User: The target is ferredoxin I, and the chain modelled may be only one of its domains. The binder is a 90-residue minibinder.
Target sequence: MTSLFETEHAQLACRLTEKLGGVYLPENINVTVSAYFARVEISQYGEKVWIHIGNSTGNLGVRAAYKPRGIDEYQVLTRRRDQIEAAIDQLIEERKKA
Starting binder, the first reference: MSEEEKKEDIKEIFKDAKEALKKILEAKTKKDEEELFEHFQAIKRELKAYRKDFTEEQLKKYSNVIKFIKEVEKNGKKDIKAFAREVLKK

Predicted complex (target, then binder):
């Protein structure tokens, strides 16, 4: 039996959460893991980060989005699994400049 | 965002939507069905944001997924497999 922690989506969510903990308070990072997806949600500084990682073996998609302070709608960062870590790295760099 | 970038994004979102519906039909437990429905809700969120940007071609091509989304908004997760079967037959 494969544990939820061993799934690709859980491992990716853990790596992203570790990176985001460098610029957001860990208590503001909410992580959800299921058999079919992992989700990382942040609400801090009046802005929001929303990352949804579908199960890779099931070909379920990923999406990362960011809602800047004072903006009503999310801006899509990426829908590509091979780009999600780089997109989050870029968000972190932009957050450091703020 | 350019019109071409929006068109490609919409195509990929609908592709993910069809895969999610297929997985919902394949789900063997109610728990799996509910978790897959939650994944579909993430896709629905994006499609609603693009709703005013759909072309007539996209409305025709993805009419079955759009119909499913409208049924989910109306009925929630009630009878989700029955709706998914109807959508994927087309």
């Amino acid at each position: 039996m494969t544990s939820l922690f061993e799934t690709e989506h859980a491992q990716l969510a853990c790596r992203l959460t570790e990176k985001l903990g460098g610029v957001y308070l860990p208590e503001n990072i909410n992580v959800t893991v299921s058999a079919y997806f992992a989700r990382v949600e942040i609400s801090q500084y009046g802005e929001k980060v929303w990352i949804h990682i579908g199960n890779s073996t099931g070909n379920l998609g990923v999406r990362a989005a960011y809602k800047p302070r004072g903006i009503d709608e999310y801006q899509v960062l990426t829908r590509r699994r091979d780009q999600i870590e780089a997109a989050i790295d870029q968000l972190i760099e932009e957050r450091k400049k703020a | 965002m350019s019109e071409e970038e929006k068109k490609e994004d919409i195509k990929e979102i609908f592709k993910d939507a069809k895969e999610a519906l297929k997985k919902i039909l394949e789900a063997k437990t109610k728990k799996d069905e509910e978790e897959l429905f939650e994944h579909f809700q993430a896709i629905k969120r994006e499609l609603k944001a693009y709703r005013k940007d759909f072309t007539e071609e996209q409305l025709k091509k993805y009419s079955n997924v759009i119909k499913f989304i409208k049924e989910v908004e109306k009925n929630g997760k009630k009878d989700i497999k029955a709706f998914a079967r109807e959508v994927l037959k087309k």
What does the binding site look like?

Expert: It combines strand residues (Ser34, Phe37, Arg39, Trp50, His52, Gly54, Val62, Arg63, Val76) with loop residues (Ala35, Tyr36, Asn55, Ser56, Leu60, Gly61, Arg79, Arg80). So it offers aromatic rings, some nonpolar surface and several positive charges. The binder meets it with helices 1 and 2. All the structures here are modelled, and every binding outcome is a prediction, not a measurement.

User: Take a variant with three mutations: aspartate 16 to methionine on helix 1, and arginine 45 to isoleucine and glutamate 46 to leucine on helix 2. Better, worse or tie?

Expert: Worse, by a large predicted margin. In the reference, Asp16 hydrogen-bonds to the backbone of target Gly61 and forms a salt bridge with target Arg63. Arg45 lies against target Trp50, and Glu46 pairs with target Arg63 and Arg79. The variant's modelled pose is too uncertain to show what replaces these contacts. Removing two acids that face arginines probably hurts. The reference stays.

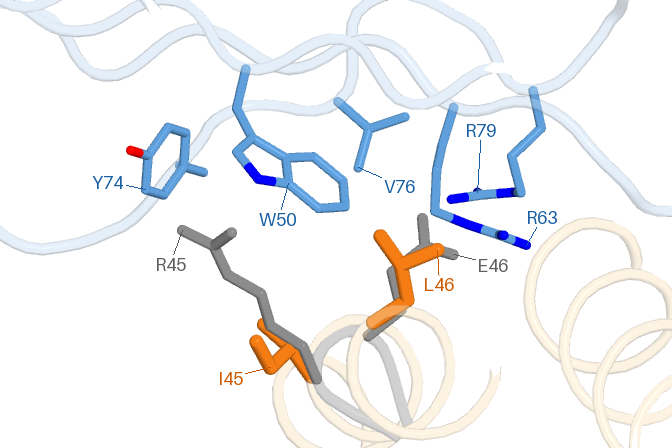
Glutamate 46 to leucine and arginine 45 to isoleucine, laid onto the earlier pose near target Trp50, Arg63 and Arg79; old side chains are gray, new ones orange, target residues blue. Dashes in these pictures mark polar contacts in a single prediction; the text goes by what most predictions agree on, which may be fewer bonds.

User: Next, aspartate 16 to glutamate, leucine 36 to tyrosine and glutamate 46 to tyrosine. Claim: this variant is a better binder than the reference. Agree?

Expert: Disagree; it is predicted to bind worse. Leu36, on helix 2, rests against target Tyr36, while Asp16 and Glu46 make the polar contacts already described. The new contacts can't be read with confidence. Glutamate keeps the charge at 16, but tyrosine gives it up at 46, which may be the costlier change. The reference is unchanged.

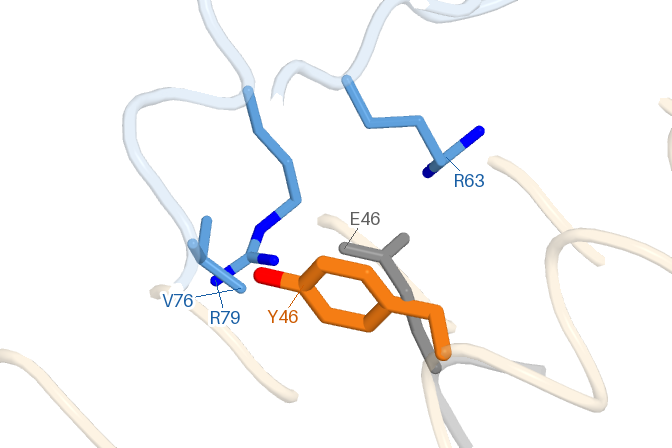
Glutamate 46 to tyrosine, laid onto the earlier pose beside target Arg63, Val76 and Arg79.

User: Would aspartate 16 to tyrosine, aspartate 32 to leucine, leucine 36 to phenylalanine and tyrosine 50 to lysine be a step backward?

Expert: Yes, binding is predicted to weaken greatly. Asp32, on helix 2, hydrogen-bonds to target Tyr36, and Tyr50, farther along that helix, only grazes target Arg79. No reliable pose shows the replacements at work. The likely problem is charge: two acids go and a lysine arrives, facing a site rich in arginine. The variant is dropped.

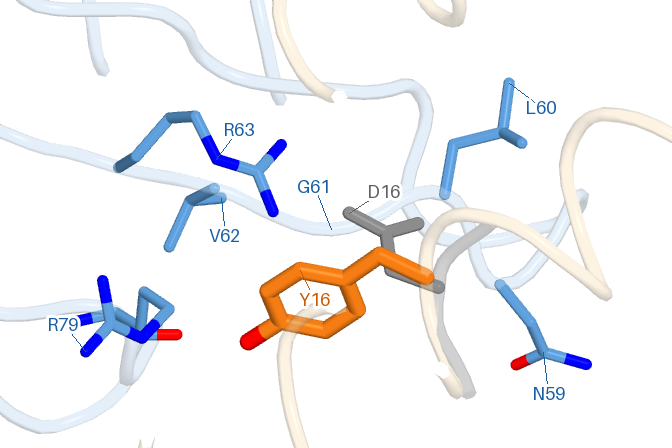
Aspartate 16 to tyrosine, laid onto the earlier pose near target Leu60, Gly61, Arg63 and Arg79.

User: Can a variant with alanine 42 to isoleucine and glutamate 46 to leucine out-bind the reference?

Expert: No, it falls far short in the predictions. Ala42, on helix 2, fits against target Trp50 and His52, with Glu46 paired to the arginines nearby. The model doesn't settle on a dependable pose for the pair. Loss of the charge at 46 is a plausible cause, though the bulkier residue at 42 can't be ruled out. The reference holds.

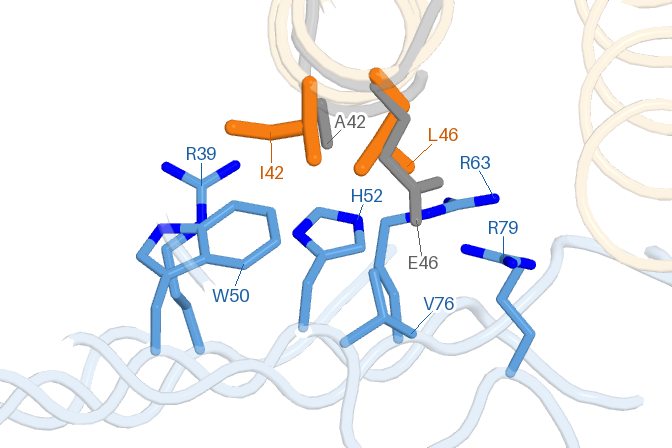
Alanine 42 to isoleucine and glutamate 46 to leucine, laid onto the earlier pose near target Trp50, His52, Arg63 and Arg79.

User: Now aspartate 9 to serine, leucine 36 to methionine, arginine 45 to valine and glutamate 46 to aspartate. Describe the binding consequence.

Expert: Decline, and a large one by prediction. Asp9, on helix 1, forms a salt bridge with target Arg79, which serine can't replace. Aspartate 46 keeps its charge on a shorter side chain. The new contacts remain unclear, but the lost charge at 9 may contribute. The reference carries on.

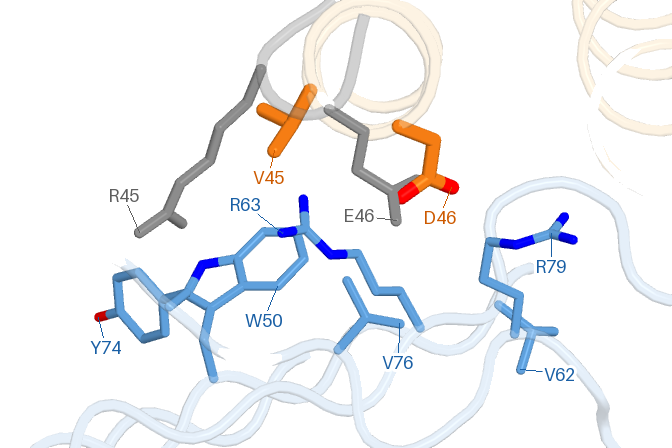
Glutamate 46 to aspartate and arginine 45 to valine, near target Trp50, Arg63 and Arg79.

User: Tag this one better, worse or tie: glutamate 35 to aspartate, leucine 36 to serine, glutamate 38 to lysine and isoleucine 43 to methionine, all on helix 2.

Expert: Worse, again by a wide predicted margin. Glu35 touches target Ser34 and Tyr36 and hydrogen-bonds to the backbone of Ala35. Glu38 lies against target Phe37 and pairs with Arg39, while Ile43 has only slight contact with Arg63. The variant's own pose can't be trusted. Lysine 38 would probably set a positive charge against target Arg39. The reference remains.

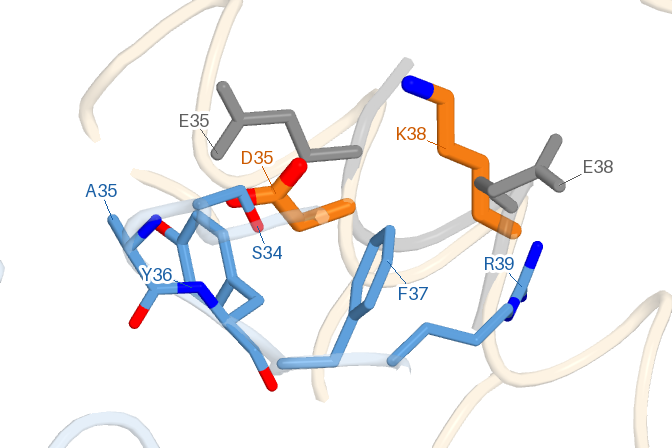
Glutamate 35 to aspartate and glutamate 38 to lysine, laid onto the earlier pose near target Tyr36, Phe37 and Arg39.

User: Claim: leucine 36 to isoleucine, glutamate 38 to aspartate, isoleucine 43 to leucine and glutamate 46 to alanine together beat the reference. Agree or disagree?

Expert: Disagree; this variant is predicted to bind far worse. Three of the mutations are mild, keeping either the charge or the nonpolar character. Alanine 46 is the exception, since it can't pair with target Arg63 and Arg79 as Glu46 does. That is a reasonable suspect, but without a credible pose it stays an inference. The reference stands.

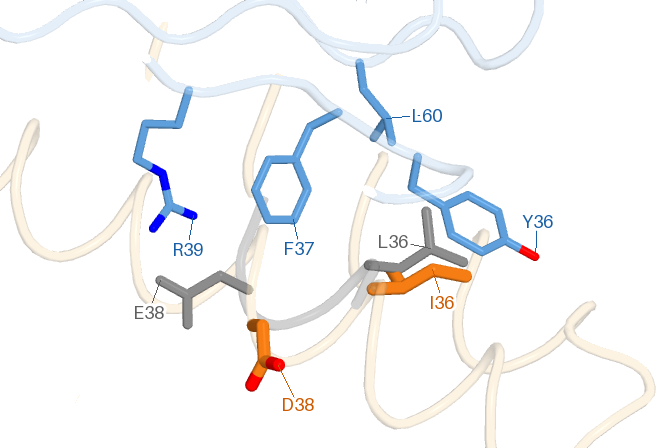
Glutamate 38 to aspartate and leucine 36 to isoleucine, near target Tyr36, Phe37 and Arg39.

User: Would glutamate 19 to isoleucine and lysine 23 to alanine, both on helix 1, be a step backward?

Expert: No, a step forward in the predictions. Glu19 sits against target Asn59 and Lys23 against target Gly58, and neither replacement keeps a lasting contact. Elsewhere, binder Glu46 now also reaches target Arg79. Those changes don't really explain the gain, though they suggest the two lost contacts matter little. This variant becomes the reference.

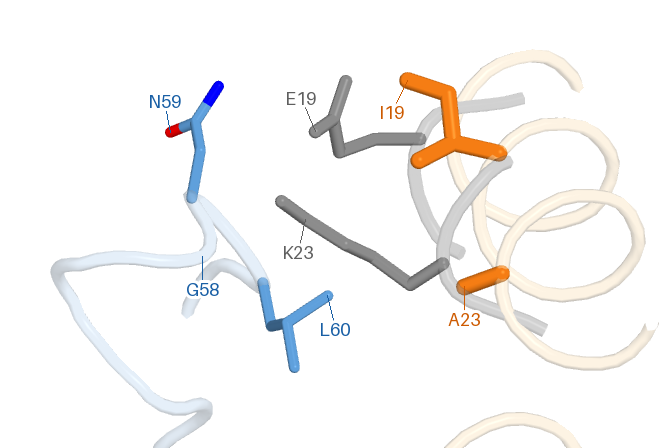
Glutamate 19 to isoleucine and lysine 23 to alanine, near target Gly58, Asn59 and Leu60.

User: From there, can aspartate 32 to asparagine, glutamate 46 to serine and alanine 49 to glutamate out-bind the new reference?

Expert: No, it is predicted to fall far short. Ala49, on helix 2, has no steady contact with the target, so glutamate there introduces a new acid. Meanwhile 32 and 46 both lose theirs, including the one paired with target Arg63 and Arg79. The modelled pose is unreliable, but the new acid apparently doesn't make up for the other changes. The reference stays.

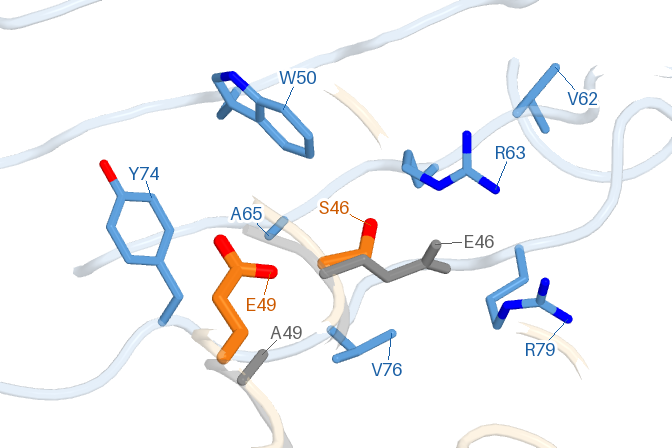
Glutamate 46 to serine and alanine 49 to glutamate, laid onto the earlier pose near target Arg63, Val76 and Arg79.

User: Glutamate 35 to asparagine, leucine 36 to tyrosine and glutamate 46 to tryptophan: what is the consequence?

Expert: Decline, predicted to be large. Glu35 and Leu36 both contact target Tyr36, and Glu46 holds the two arginines. Tryptophan 46 is big and aromatic but uncharged, so it probably can't replace those salt bridges. Its actual contacts are unknown, as the pose is not dependable. The reference is kept.

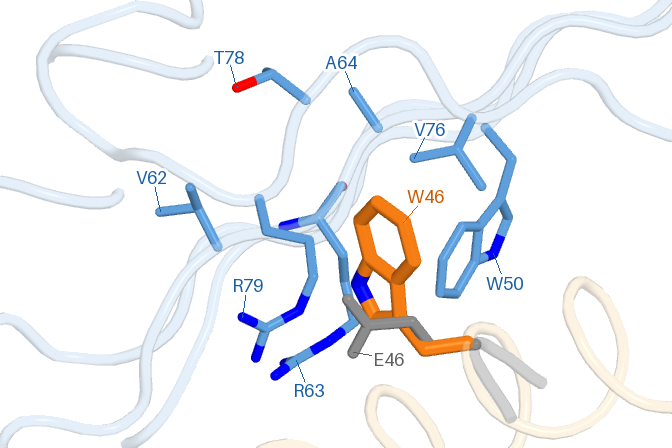
Glutamate 46 to tryptophan, laid onto the earlier pose near target Trp50, Arg63, Val76 and Arg79.

User: Better, worse or tie for leucine 36 to phenylalanine, glutamate 38 to proline, alanine 42 to arginine and isoleucine 43 to methionine?

Expert: Worse, by a large predicted margin. In this reference Glu38 rests on target Phe37, and Ala42 on target Trp50 and His52. Proline is a poor fit inside a helix, so position 38 may disturb the whole contacting face. No clear pose emerges to test that, and arginine 42 could also do harm. The reference is retained.

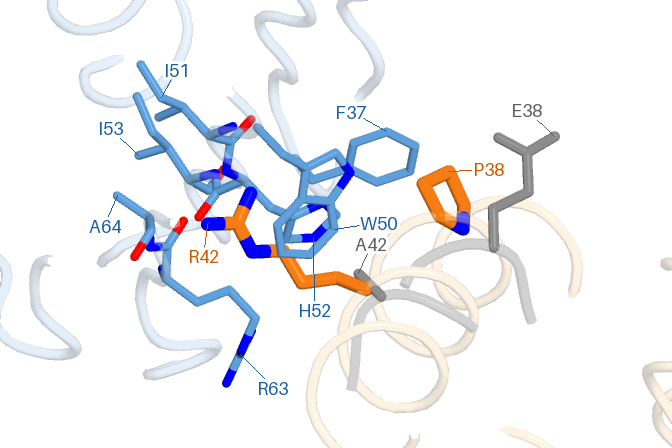
Alanine 42 to arginine and glutamate 38 to proline, laid onto the earlier pose near target Phe37, Trp50, His52 and Arg63.

User: Claim: aspartate 16 to glutamate, alanine 23 to glutamine, glutamate 46 to asparagine and alanine 49 to aspartate make a better binder. Agree?

Expert: Agree, it is predicted to bind better. Asp49 now forms salt bridges with target Arg63 and Arg79, a role Glu46 held before. Asn46 still touches both arginines and hydrogen-bonds to Arg79 and to the backbone of Val62. Glu16 trades its arginine pairing for contact with target Leu60 and a hydrogen bond to Gly61's backbone, and Gln23 adds little. Asp9 and Ile13 lose touch with Arg79. Moving the acid to 49 while keeping a polar residue at 46 may be what helps. This is the new reference.

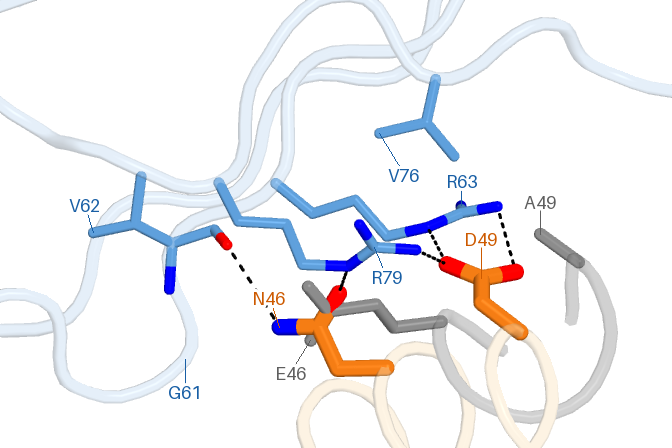
Glutamate 46 to asparagine and alanine 49 to aspartate, near target Val62, Arg63 and Arg79.

User: Would glutamate 16 to leucine, alanine 42 to glycine and arginine 45 to methionine be a step backward?

Expert: No, a large step forward, as predicted. Arg45 touches target Trp50 and Arg63 but brings its positive charge close to Arg63's. Met45 keeps both contacts without that likely repulsion. Leu16 stays against target Leu60, though the hydrogen bond to Gly61 goes, and Gly42 makes only light contact with Arg39, Trp50 and His52. Asp9 also gains a salt bridge with target Arg80. The three mutations come together, so none can claim the gain alone. The variant becomes the reference.

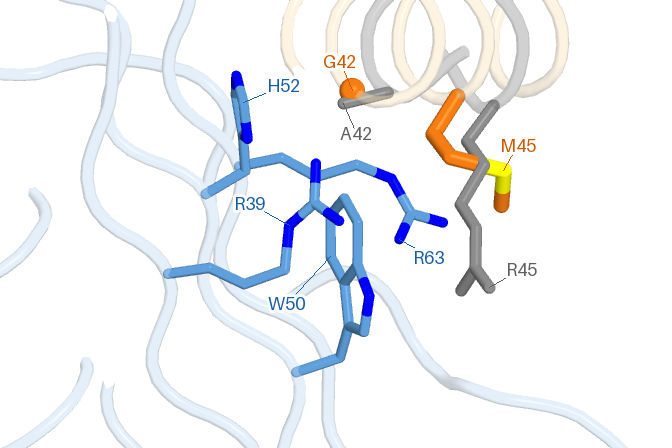
Arginine 45 to methionine and alanine 42 to glycine, near target Arg39, Trp50, His52 and Arg63.

User: Can asparagine 46 to aspartate with aspartate 49 to isoleucine out-bind it?

Expert: No, it is predicted to fall far short. Asp46 gains salt bridges with target Arg63 and Arg79 but gives up the hydrogen bond to Val62's backbone. Ile49 leaves the arginines for target Tyr74 and Val76. The binder's pose shifts, and Asp9 loses its link to Arg80. An acid at 46 apparently doesn't compensate for losing the one at 49. The reference stays.

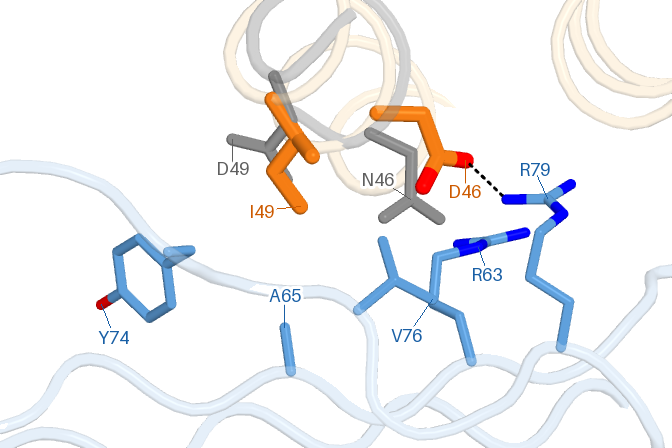
Aspartate 49 to isoleucine and asparagine 46 to aspartate, with the old binder laid onto the new pose, near target Arg63, Tyr74, Val76 and Arg79.

User: Aspartate 32 to isoleucine and glycine 42 to leucine: the consequence?

Expert: Decline, a large one in the predictions. Ile32 still rests on target Tyr36, and Leu42 touches more of the target than Gly42 did, including Trp50, His52 and Arg63. Yet Glu35 and His39 lose contact with Tyr36, and Glu38's backbone hydrogen bond to Arg39 disappears. The larger side chain at 42 may disturb its neighbours' fit. The reference holds.

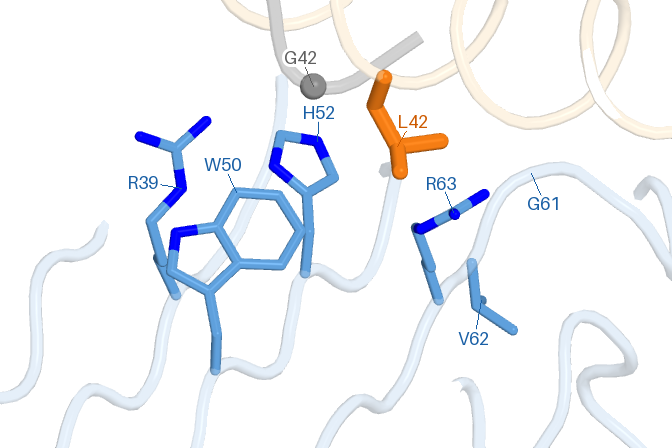
Glycine 42 to leucine, near target Trp50, His52, Val62 and Arg63.

User: Tag aspartate 32 to arginine with aspartate 49 to glycine: better, worse or tie?

Expert: Worse, with a large predicted drop. Arg32 keeps contact with target Tyr36 and even hydrogen-bonds to it. Gly49, however, just brushes Arg79 and has no side chain to pair with either arginine. That lost charge is the likelier cause, although the two mutations aren't separated. The reference is unchanged.

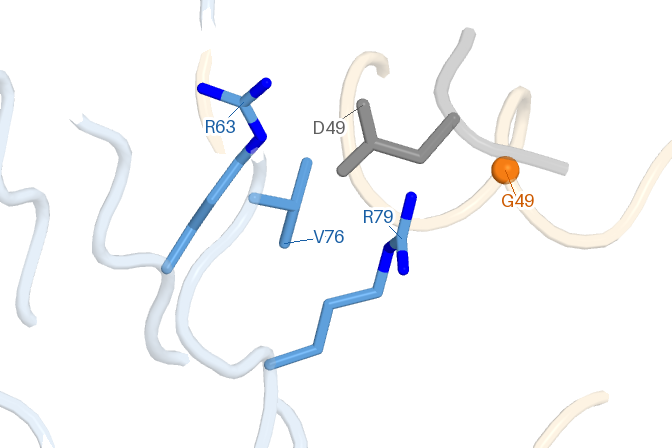
Aspartate 49 to glycine, near target Arg63, Val76 and Arg79.

User: Claim: glutamate 12 to methionine, leucine 16 to alanine, leucine 36 to serine and glutamate 38 to aspartate improve on the reference. Agree or disagree?

Expert: Disagree; it is predicted to bind worse. Met12 still meets target Leu60, Ser36 still meets Tyr36, and Asp38 keeps its contacts with Phe37 and Arg39. Ala16 touches Leu60 only lightly. Smaller side chains at 16 and 36 probably leave less nonpolar contact, and new contacts from Gln23, His39 and Asn46 don't make up the difference. The reference is kept.

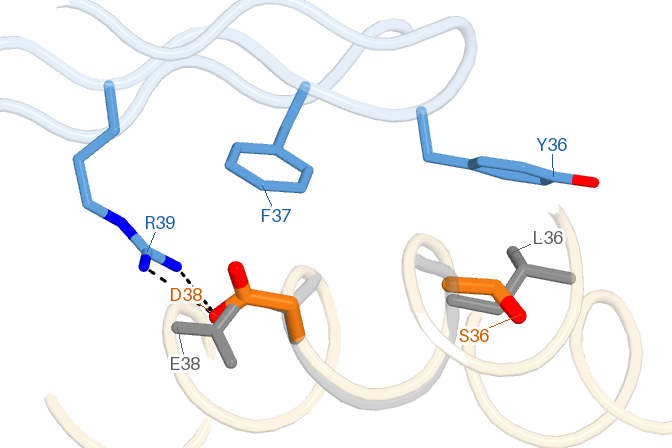
Glutamate 38 to aspartate and leucine 36 to serine, near target Tyr36, Phe37 and Arg39.

User: Which design is best overall?

Expert: The one carrying leucine 16, glycine 42 and methionine 45, on top of the earlier isoleucine 19, glutamine 23, asparagine 46 and aspartate 49. It is predicted to bind far better than the starting design, with a confidently modelled interface.
Best design: MSEEEKKEDIKEIFKLAKIALKQILEAKTKKDEEELFEHFQGIKMNLKDYRKDFTEEQLKKYSNVIKFIKEVEKNGKKDIKAFAREVLKK

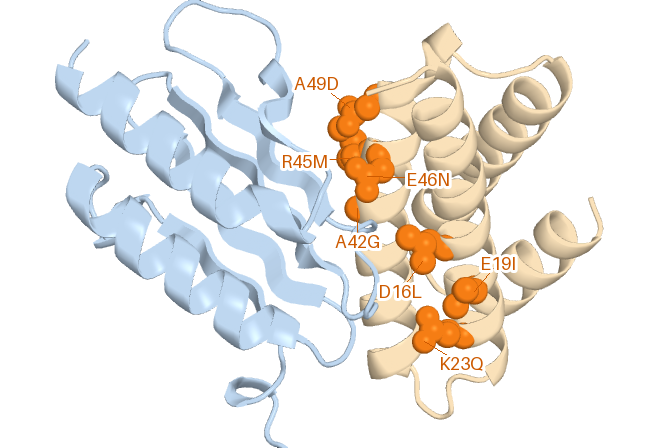
The whole complex, target pale blue and binder pale orange, with side chains that differ from the start shown as orange spheres.

User: So what does this target want from a binder?

Expert: The predictions favor a negative charge facing target Arg63 and Arg79. Aspartate at 49 suits that best, alongside asparagine at 46, which reaches the backbone of Val62. Uncharged replacements at 46 fail whenever no aspartate sits at 49, and both variants that remove Asp49 fall far behind. Asp9, near Arg80, and Glu38, near Arg39, also look worth keeping; lysine or proline at 38 is best avoided.

Against target Leu60, a nonpolar leucine at 16 looks favorable, and alanine seems too small. Against Trp50 and Arg63, methionine at 45 makes contact without a competing positive charge. Position 42 seems to need a small residue: glycine and alanine appear in the successful designs, while isoleucine, leucine and arginine appear only in losing ones.

Around target Tyr36, keep Asp32, Glu35 and Leu36, since every variant that changes any of them loses. Positions 19 and 23 look more forgiving. Because all these mutations were tried in groups, each position's share remains an inference, and more contacts alone don't guarantee a better prediction.